Client: My target is an N-acetyltransferase from Phenylobacterium sp.: MVAPEPAAGQTVNAARVISANFTLTPLCLPDRQDLFDHLSDPETVAFMDIEPMADLAAADAMIGWANKLLASGGGLWWAIRDQDAAFVGTAGFAGLVRERGSRGEVSYNVVRSRWRRGVMAEVLPALLDYGFGMLGLRRIEATVTPGNLASAALLERFGFQREATLRDHAFWKGRYWDQWLYARLAP

The starting binder is a nanobody: QVQLQESGGGLVQAGGSLRLSCAASGHTLSTYPMGWFRQAPGKEREFVGAIGRKGSVTSYADSVKDRFTISRDNAKNTVYLEMNNLKPEDTAVYYCAARGRRRGPVYNPESLEYWGQGTQVTVSS

Predicted structure:
Amino acid sequence: MVAPEPAAGQTVNAARVISANFTLTPLCLPDRQDLFDHLSDPETVAFMDIEPMADLAAADAMIGWANKLLASGGGLWWAIRDQDAAFVGTAGFAGLVRERGSRGEVSYNVVRSRWRRGVMAEVLPALLDYGFGMLGLRRIEATVTPGNLASAALLERFGFQREATLRDHAFWKGRYWDQWLYARLAP
Amino acid sequence: QVQLQESGGGLVQAGGSLRLSCAASGHTLSTYPMGWFRQAPGKEREFVGAIGRKGSVTSYADSVKDRFTISRDNAKNTVYLEMNNLKPEDTAVYYCAARGRRRGPVYNPESLEYWGQGTQVTVSS
């Protein structure tokens, strides 16, 4: 028995994003080992609001969260792979708002071995094309932990403006953290 | 006055392939995301797939994923729908549509301002 397909416009459909050197596909269970290897590295998550992953169960939980995000229409989360199918990170949209507003939050993270090699400089414009074009968002937001100057510079390069410091916005690693709120509006 | 014209429809046997084209006049398609929709007799119009303005982002309905491919040639002001491994349930009138100045997700027909007249695709068993 096959479940009925949802009516058009009621869910976020899976999307594939292709840039010159990278392919983004929805995060799925075969990504679990790569995801764990990536997010268990303390240096990688130093500015992220998560603890380093302790085991594969943590990776499975993130994949489950990504599946629920897609099914609920709240967003979409991708694995990023290069032309040799090597895992290079994740990116996505979450927190989609469609009533009394049209916005979502973009997030991304890159494996440490690929930092400062232009991954997000190539990928972020494609994510913006997805958010503004395919989703039709009016506003895309990003939060950056203060001190993550690379992410702040990247966002500013692609037209985001810092609108606020959100005091004690996140709790992780035993303390509260401020977050810089960046946003970019559709043209 | 964007005008969209689909072409390439016809009769094809199950398992076969067909390529639809959507040519635009009166405006440059490169400024809009584009979508493909279909409507079978007695059914509501449903989303098939969409492509971003530069062609690097695509999305497909689950029922056609991995069988259909959308591409665009902005120099020719044309969007394509390559349909492979066709099934009788793919029988429908196929429409292309462009965002225009509307907002919202491209898979929602209300988000698309300009529509073509449609082209019939019939898949026989």

Where does it sit?

Consultant: With each chain numbered sequentially, it covers the target's T11 to I18 stretch and the helix carrying Y130, G133 and M134. The binder's CDR2 pairs backbones with target R16 and I18, while CDR2 and CDR3 both lean on target M134. Structures and outcomes here are all computed, with no laboratory measurement. Each variant is compared with the reference, the best design so far.

Client: Binder V106 contacts target M134, and Y107 contacts target T11 and V12. Does V106I with Y107D outperform the start?

Consultant: It is predicted to, and becomes the reference. I106 keeps the backbone hydrogen bond to target M134, D107 bonds to target N13, and binder G104 gains a backbone bond to target G136. An aspartate may suit that polar N13 loop, but neither substitution is isolated.

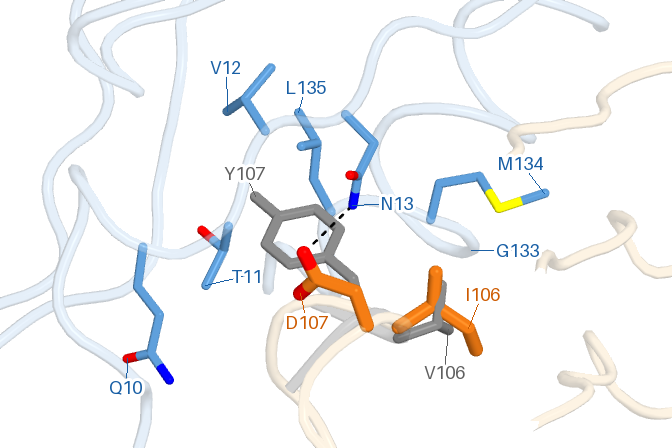
V106I and Y107D near target N13 and M134, with old side chains gray, new ones orange and target residues blue. Only one of the repeated predictions is pictured each time, with dashes for its possible hydrogen bonds; the text follows the consensus of the predictions, so the two can differ.

Client: Binder A50 rests on target M134, and R99 bonds to target G133's backbone. What is the impact of A50D with R99K?

Consultant: Strongly negative, the prediction says. No reliable pose emerges, though a carboxylate beside a greasy methionine is plausibly costly.

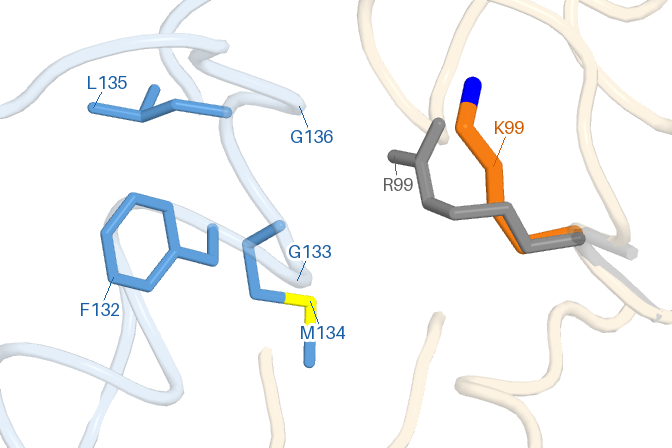
R99K, overlaid on the reference pose, near target G133 and M134.

Client: Binder N108 touches target P6, while S111 has no steady partner. How would N108Y with S111R fare?

Consultant: Likely far worse than the reference. The binder cannot be placed with confidence, so contacts cannot explain why.

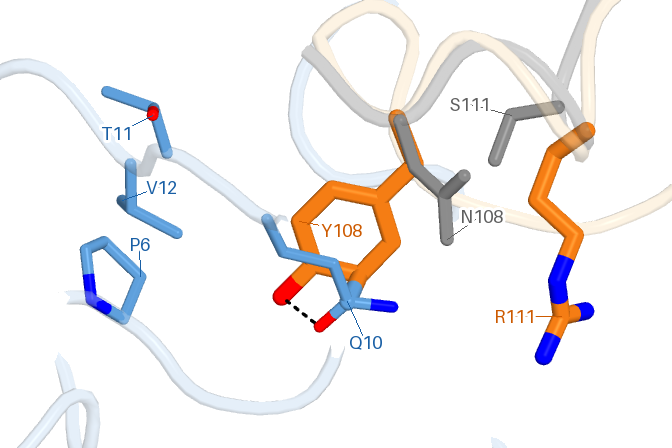
N108Y and S111R near target P6 and T11.

Client: Binder P33, in CDR1, sits against target G133. If built, would P33Y beat the reference?

Consultant: Probably not; they would be about even, so proline stays. Y33 hydrogen-bonds to target D129 and touches target F132 and G133, yet these extra contacts bring no clear predicted benefit.

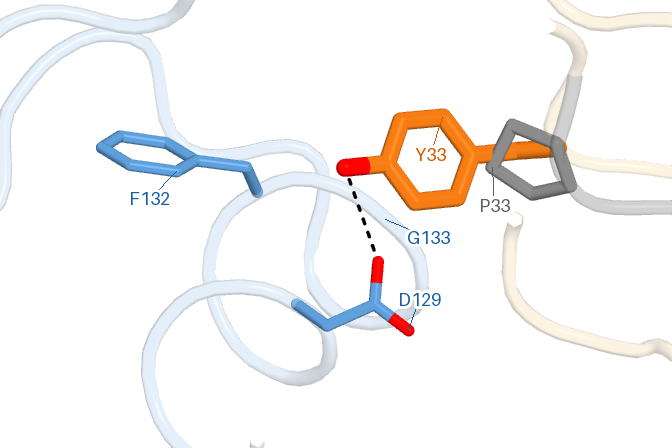
P33Y near target D129, F132 and G133.

Client: Binder S56 pairs backbones with target I18. Does S56R make the binder stick better?

Consultant: Yes, predicted binding improves, and S56R joins the reference. R56 keeps that pairing, reaches target P125 and A126, and forms a salt bridge with target D129. Its length and positive charge probably let it engage strand and helix together.

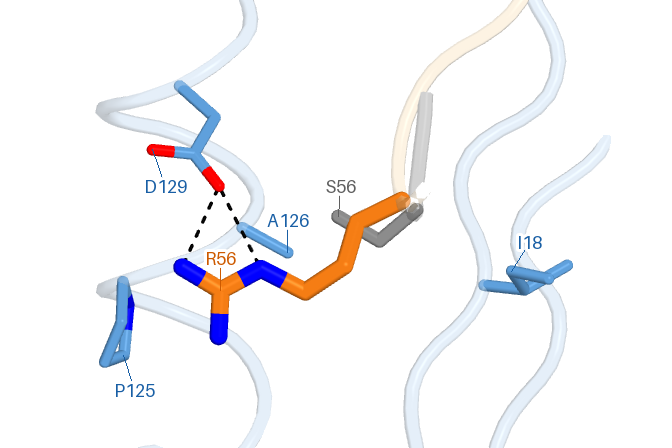
S56R near target I18, A126 and D129.

Client: Binder V57 nestles among target V17, D129, Y130 and M134, while P105 grazes target G9, M134 and L135. Is V57I with P105Y a better binder?

Consultant: No, it is predicted to be far poorer, with no dependable pose. A bulky ring in place of proline may disturb CDR3, but the two substitutions cannot be separated here.

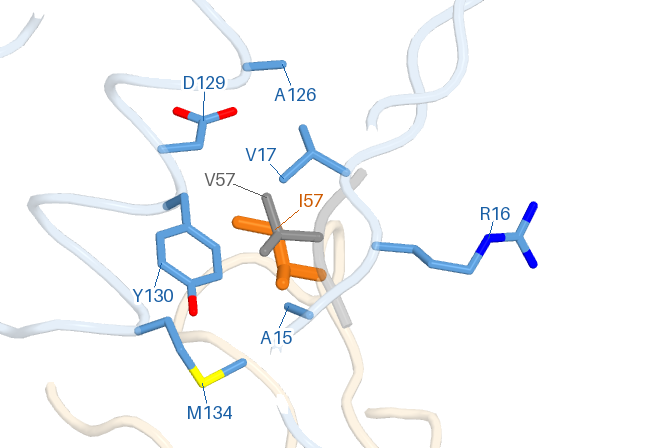
V57I near target V17, Y130 and M134.

Client: Binder I51 brushes target M134, and R99 bonds to target G133. Is it fair to say I51K with R99K outperforms the reference?

Consultant: No, it is predicted to underperform. K51 still makes only glancing contact, K99 loses the hydrogen bond, and binder S59 loses one to target N13. Lysine may lack arginine's reach, although the new charge at 51 could also hurt.

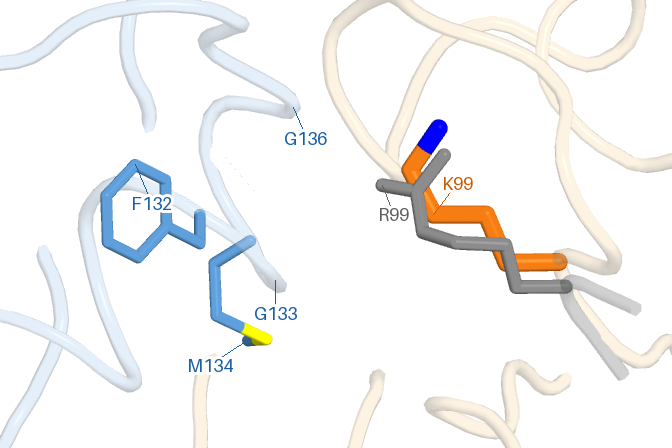
R99K near target G133 and G136.

Client: Binder R56 bridges to target D129, and P105 lightly touches target M134 and L135. How would you describe the effect of R56S with P105G?

Consultant: Very negative, most likely. S56 keeps the backbone pairing but gives up the salt bridge and helix packing. That undoes an earlier gain, and glycine may also loosen CDR3.

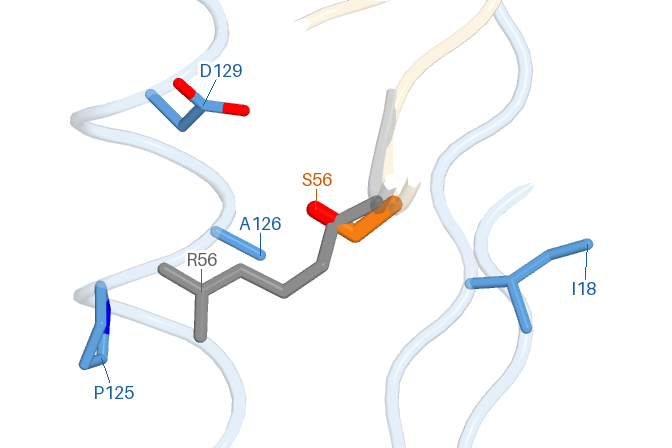
R56S near target I18 and D129.

Client: In CDR2, binder G52 just reaches target M134, and V57 fills the space between target V17 and the helix. Were the binder to carry G52N and V57I, how would it fare?

Consultant: Likely far worse than the reference. There is no trustworthy pose to read contacts from. Glycine has no side chain, so one possibility is that position 52 has little room for one.

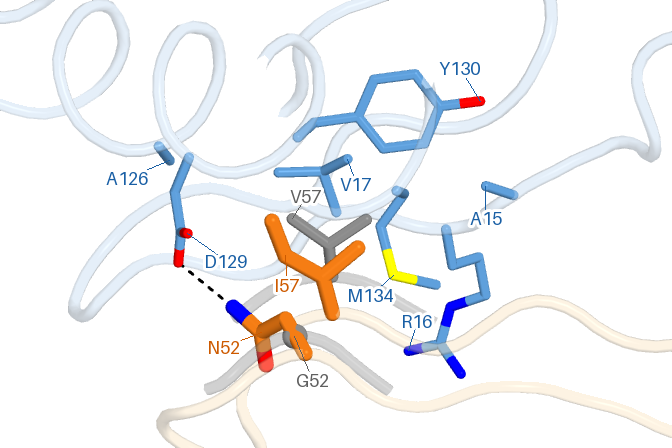
G52N and V57I near target V17, Y130 and M134.

Client: Binder P105 only skims target G9, M134 and L135. Assuming P105K alone were built, would it beat the reference?

Consultant: Probably not; it is expected to fall far short. K105 lies against target R98, putting two positive charges together. Repulsion is a plausible cause, as is losing proline's rigidity.

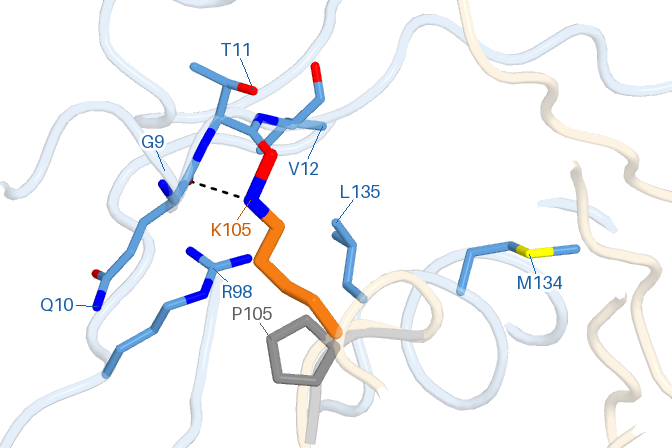
P105K near target R98, M134 and L135.

Client: Back to binder P33, which rests on target G133. Does P33G make the binder stick better?

Consultant: No, predicted binding gets worse. G33 has no lasting contact with the target. Because target G133 has no side chain of its own, the binder probably needs one here to reach the helix surface.

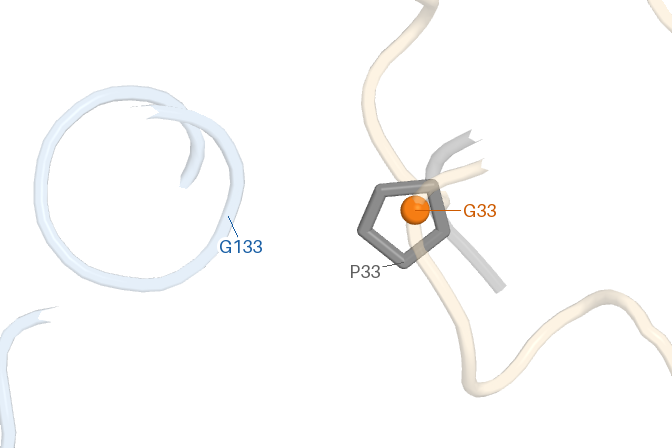
P33G beside target G133.

Client: Binder I51 grazes target M134, while I106 both presses against it and bonds to its backbone. Is the version with I51V and I106A a better binder?

Consultant: No, it is modelled as a poorer one. Both positions keep their kinds of contact, while binder S59 now touches target M134 and loses its bond to target N13. The contacts give no clear explanation, though smaller side chains may pack less snugly.

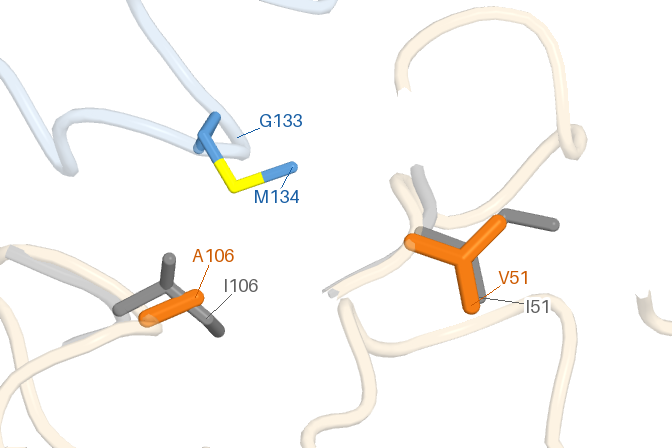
I51V and I106A near target G133 and M134.

Client: Binder G52 brushes target M134, and S59 bonds to the backbone of target N13 and A14. Is it correct that G52S with S59P outperforms the reference?

Consultant: Incorrect; it is predicted to underperform. S52 makes only light contact. P59 touches target N13, A15 and M134 but loses serine's hydrogen bonds, and binder T58 stops pairing with target R16. Proline cannot donate a hydrogen bond and likely distorts the paired strand, though G52S may share the blame.

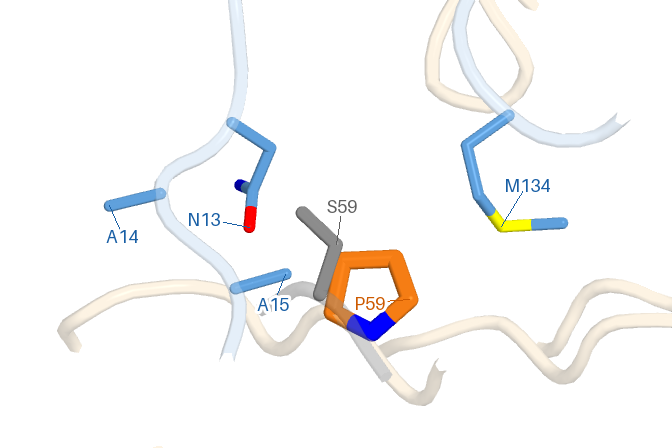
S59P near target N13, A14 and A15.

Client: Binder R103 lies near the similarly charged target R138, and D107 hydrogen-bonds to target T11 and N13. What is the impact of R103S with D107S?

Consultant: Strongly negative, most likely. S103 removes the close positive pair, but S107 only skims target T11, and both of aspartate's bonds are gone. Their loss may outweigh any relief from repulsion, although neither substitution is seen alone.

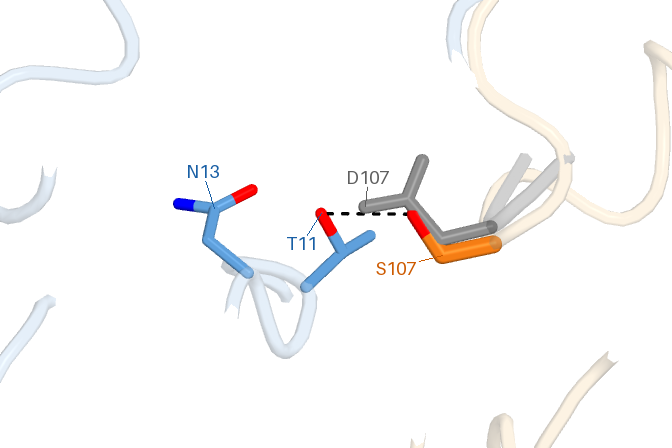
D107S near target T11 and N13.

Client: Binder P33 contacts target G133, and V57 contacts target V17, D129, Y130 and M134. How would P33Y and V57I fare together?

Consultant: Likely better than the reference, and both are carried forward. Y33 bonds to the side chain and backbone of target D129 and covers target G133 and M134, while I57 keeps valine's partners. Binder R53 takes over the salt bridge to target D129, as binder R56 turns to target I18 and S19.

P33Y alone is neutral on an earlier reference, and V57I appears in two far poorer variants. The gain therefore seems to depend on context, perhaps on fuller packing around the helix, and neither substitution earns sole credit.

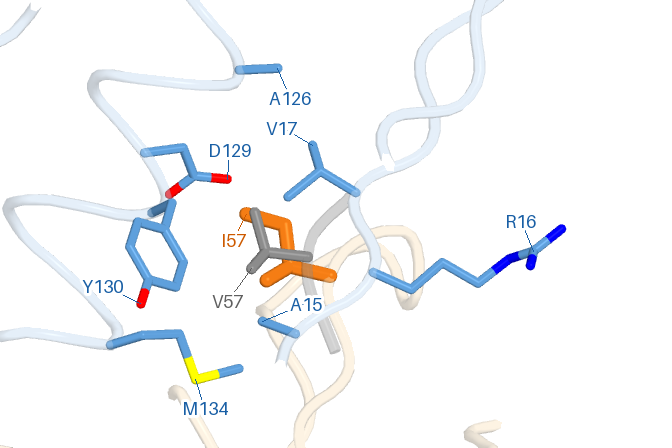
V57I near target V17, D129, Y130 and M134.

Client: Binder T58 pairs backbones with target R16. If built, would T58Y beat this reference?

Consultant: Probably not; it is predicted to fall far short. Y58 keeps the pairing and adds packing against target R16, while binder R56 loses its bond to target S19. That hardly explains so large a drop, but threonine's small, branched side chain may suit this strand better.

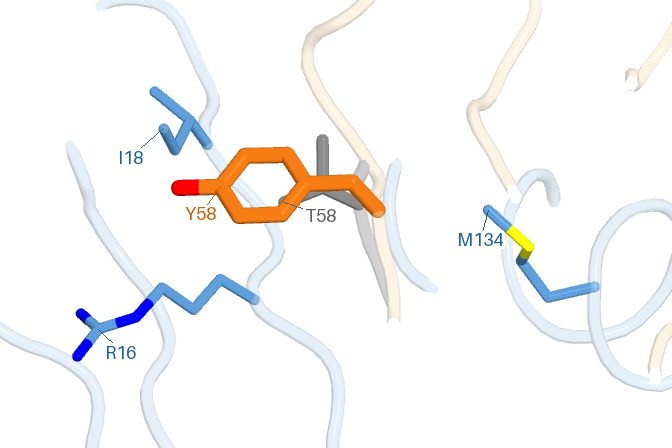
T58Y near target R16 and I18.

Client: Binder P105 now rests against target R98, and D107 bonds to target T11 and N13. Does P105L with D107K make the binder stick better?

Consultant: No, it makes predicted binding worse. L105 touches target Q10, R98 and L135, and K107 bonds to target T11 but no longer to N13. The added contacts do not pay off, possibly because proline's stiffness or the N13 bond matters more.

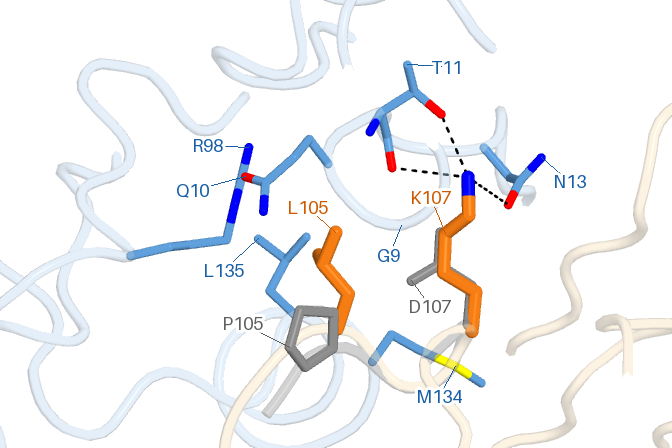
P105L and D107K near target T11, N13 and R98.

Client: Binder G52 lies at the edge of target M134, and R53 forms the salt bridge with target D129. Is G52R with R53S a better binder?

Consultant: No, it is predicted to be far poorer, and its placement is too uncertain to interpret. It removes the arginine that pairs with target D129 and puts a large side chain where glycine sits; either could be the cause.

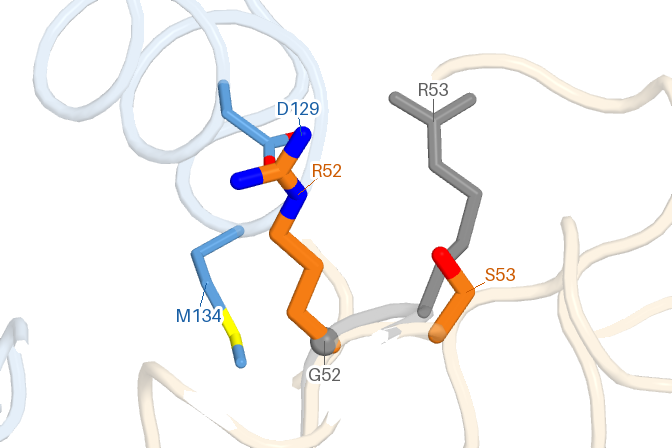
G52R and R53S, overlaid on the reference pose, near target D129 and M134.

Client: Which design comes out best overall?

Consultant: The one carrying P33Y, S56R, V57I, V106I and Y107D. It is predicted to bind far better than the start, with a confidently modelled interface. Its sequence is: QVQLQESGGGLVQAGGSLRLSCAASGHTLSTYYMGWFRQAPGKEREFVGAIGRKGRITSYADSVKDRFTISRDNAKNTVYLEMNNLKPEDTAVYYCAARGRRRGPIDNPESLEYWGQGTQVTVSS

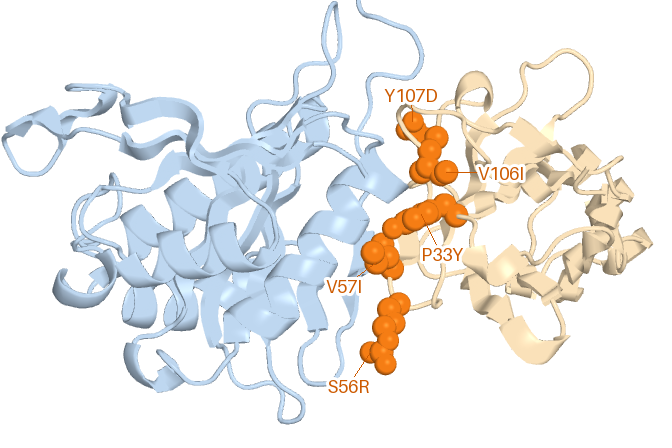
The final complex, with the target pale blue, the binder pale orange and side chains that differ from the start as orange spheres.

Client: So what does this target want from a binder?

Consultant: The predictions favor a CDR2 strand that pairs with target R16 and I18 through binder positions 58 and 56, with a long arginine at 56, threonine at 58 and a hydrogen-bonding serine at 59. They favor nonpolar cover for target M134, supplied by binder A50, I57 and I106. Polar contacts surround that patch: binder Y33 and R53 meet target D129, binder R99 bonds to target G133's backbone, and binder D107 holds target T11 and N13.

They disfavor lysine at binder 105 beside target R98, tyrosine at 58 and glycine at 33. Every variant replacing binder G52 or P105 also fares worse, as do those with a charge at 50 or 51, proline at 59 or lysine at 99, though most of that evidence comes from paired substitutions. Extra contacts alone are no guarantee of better predicted binding.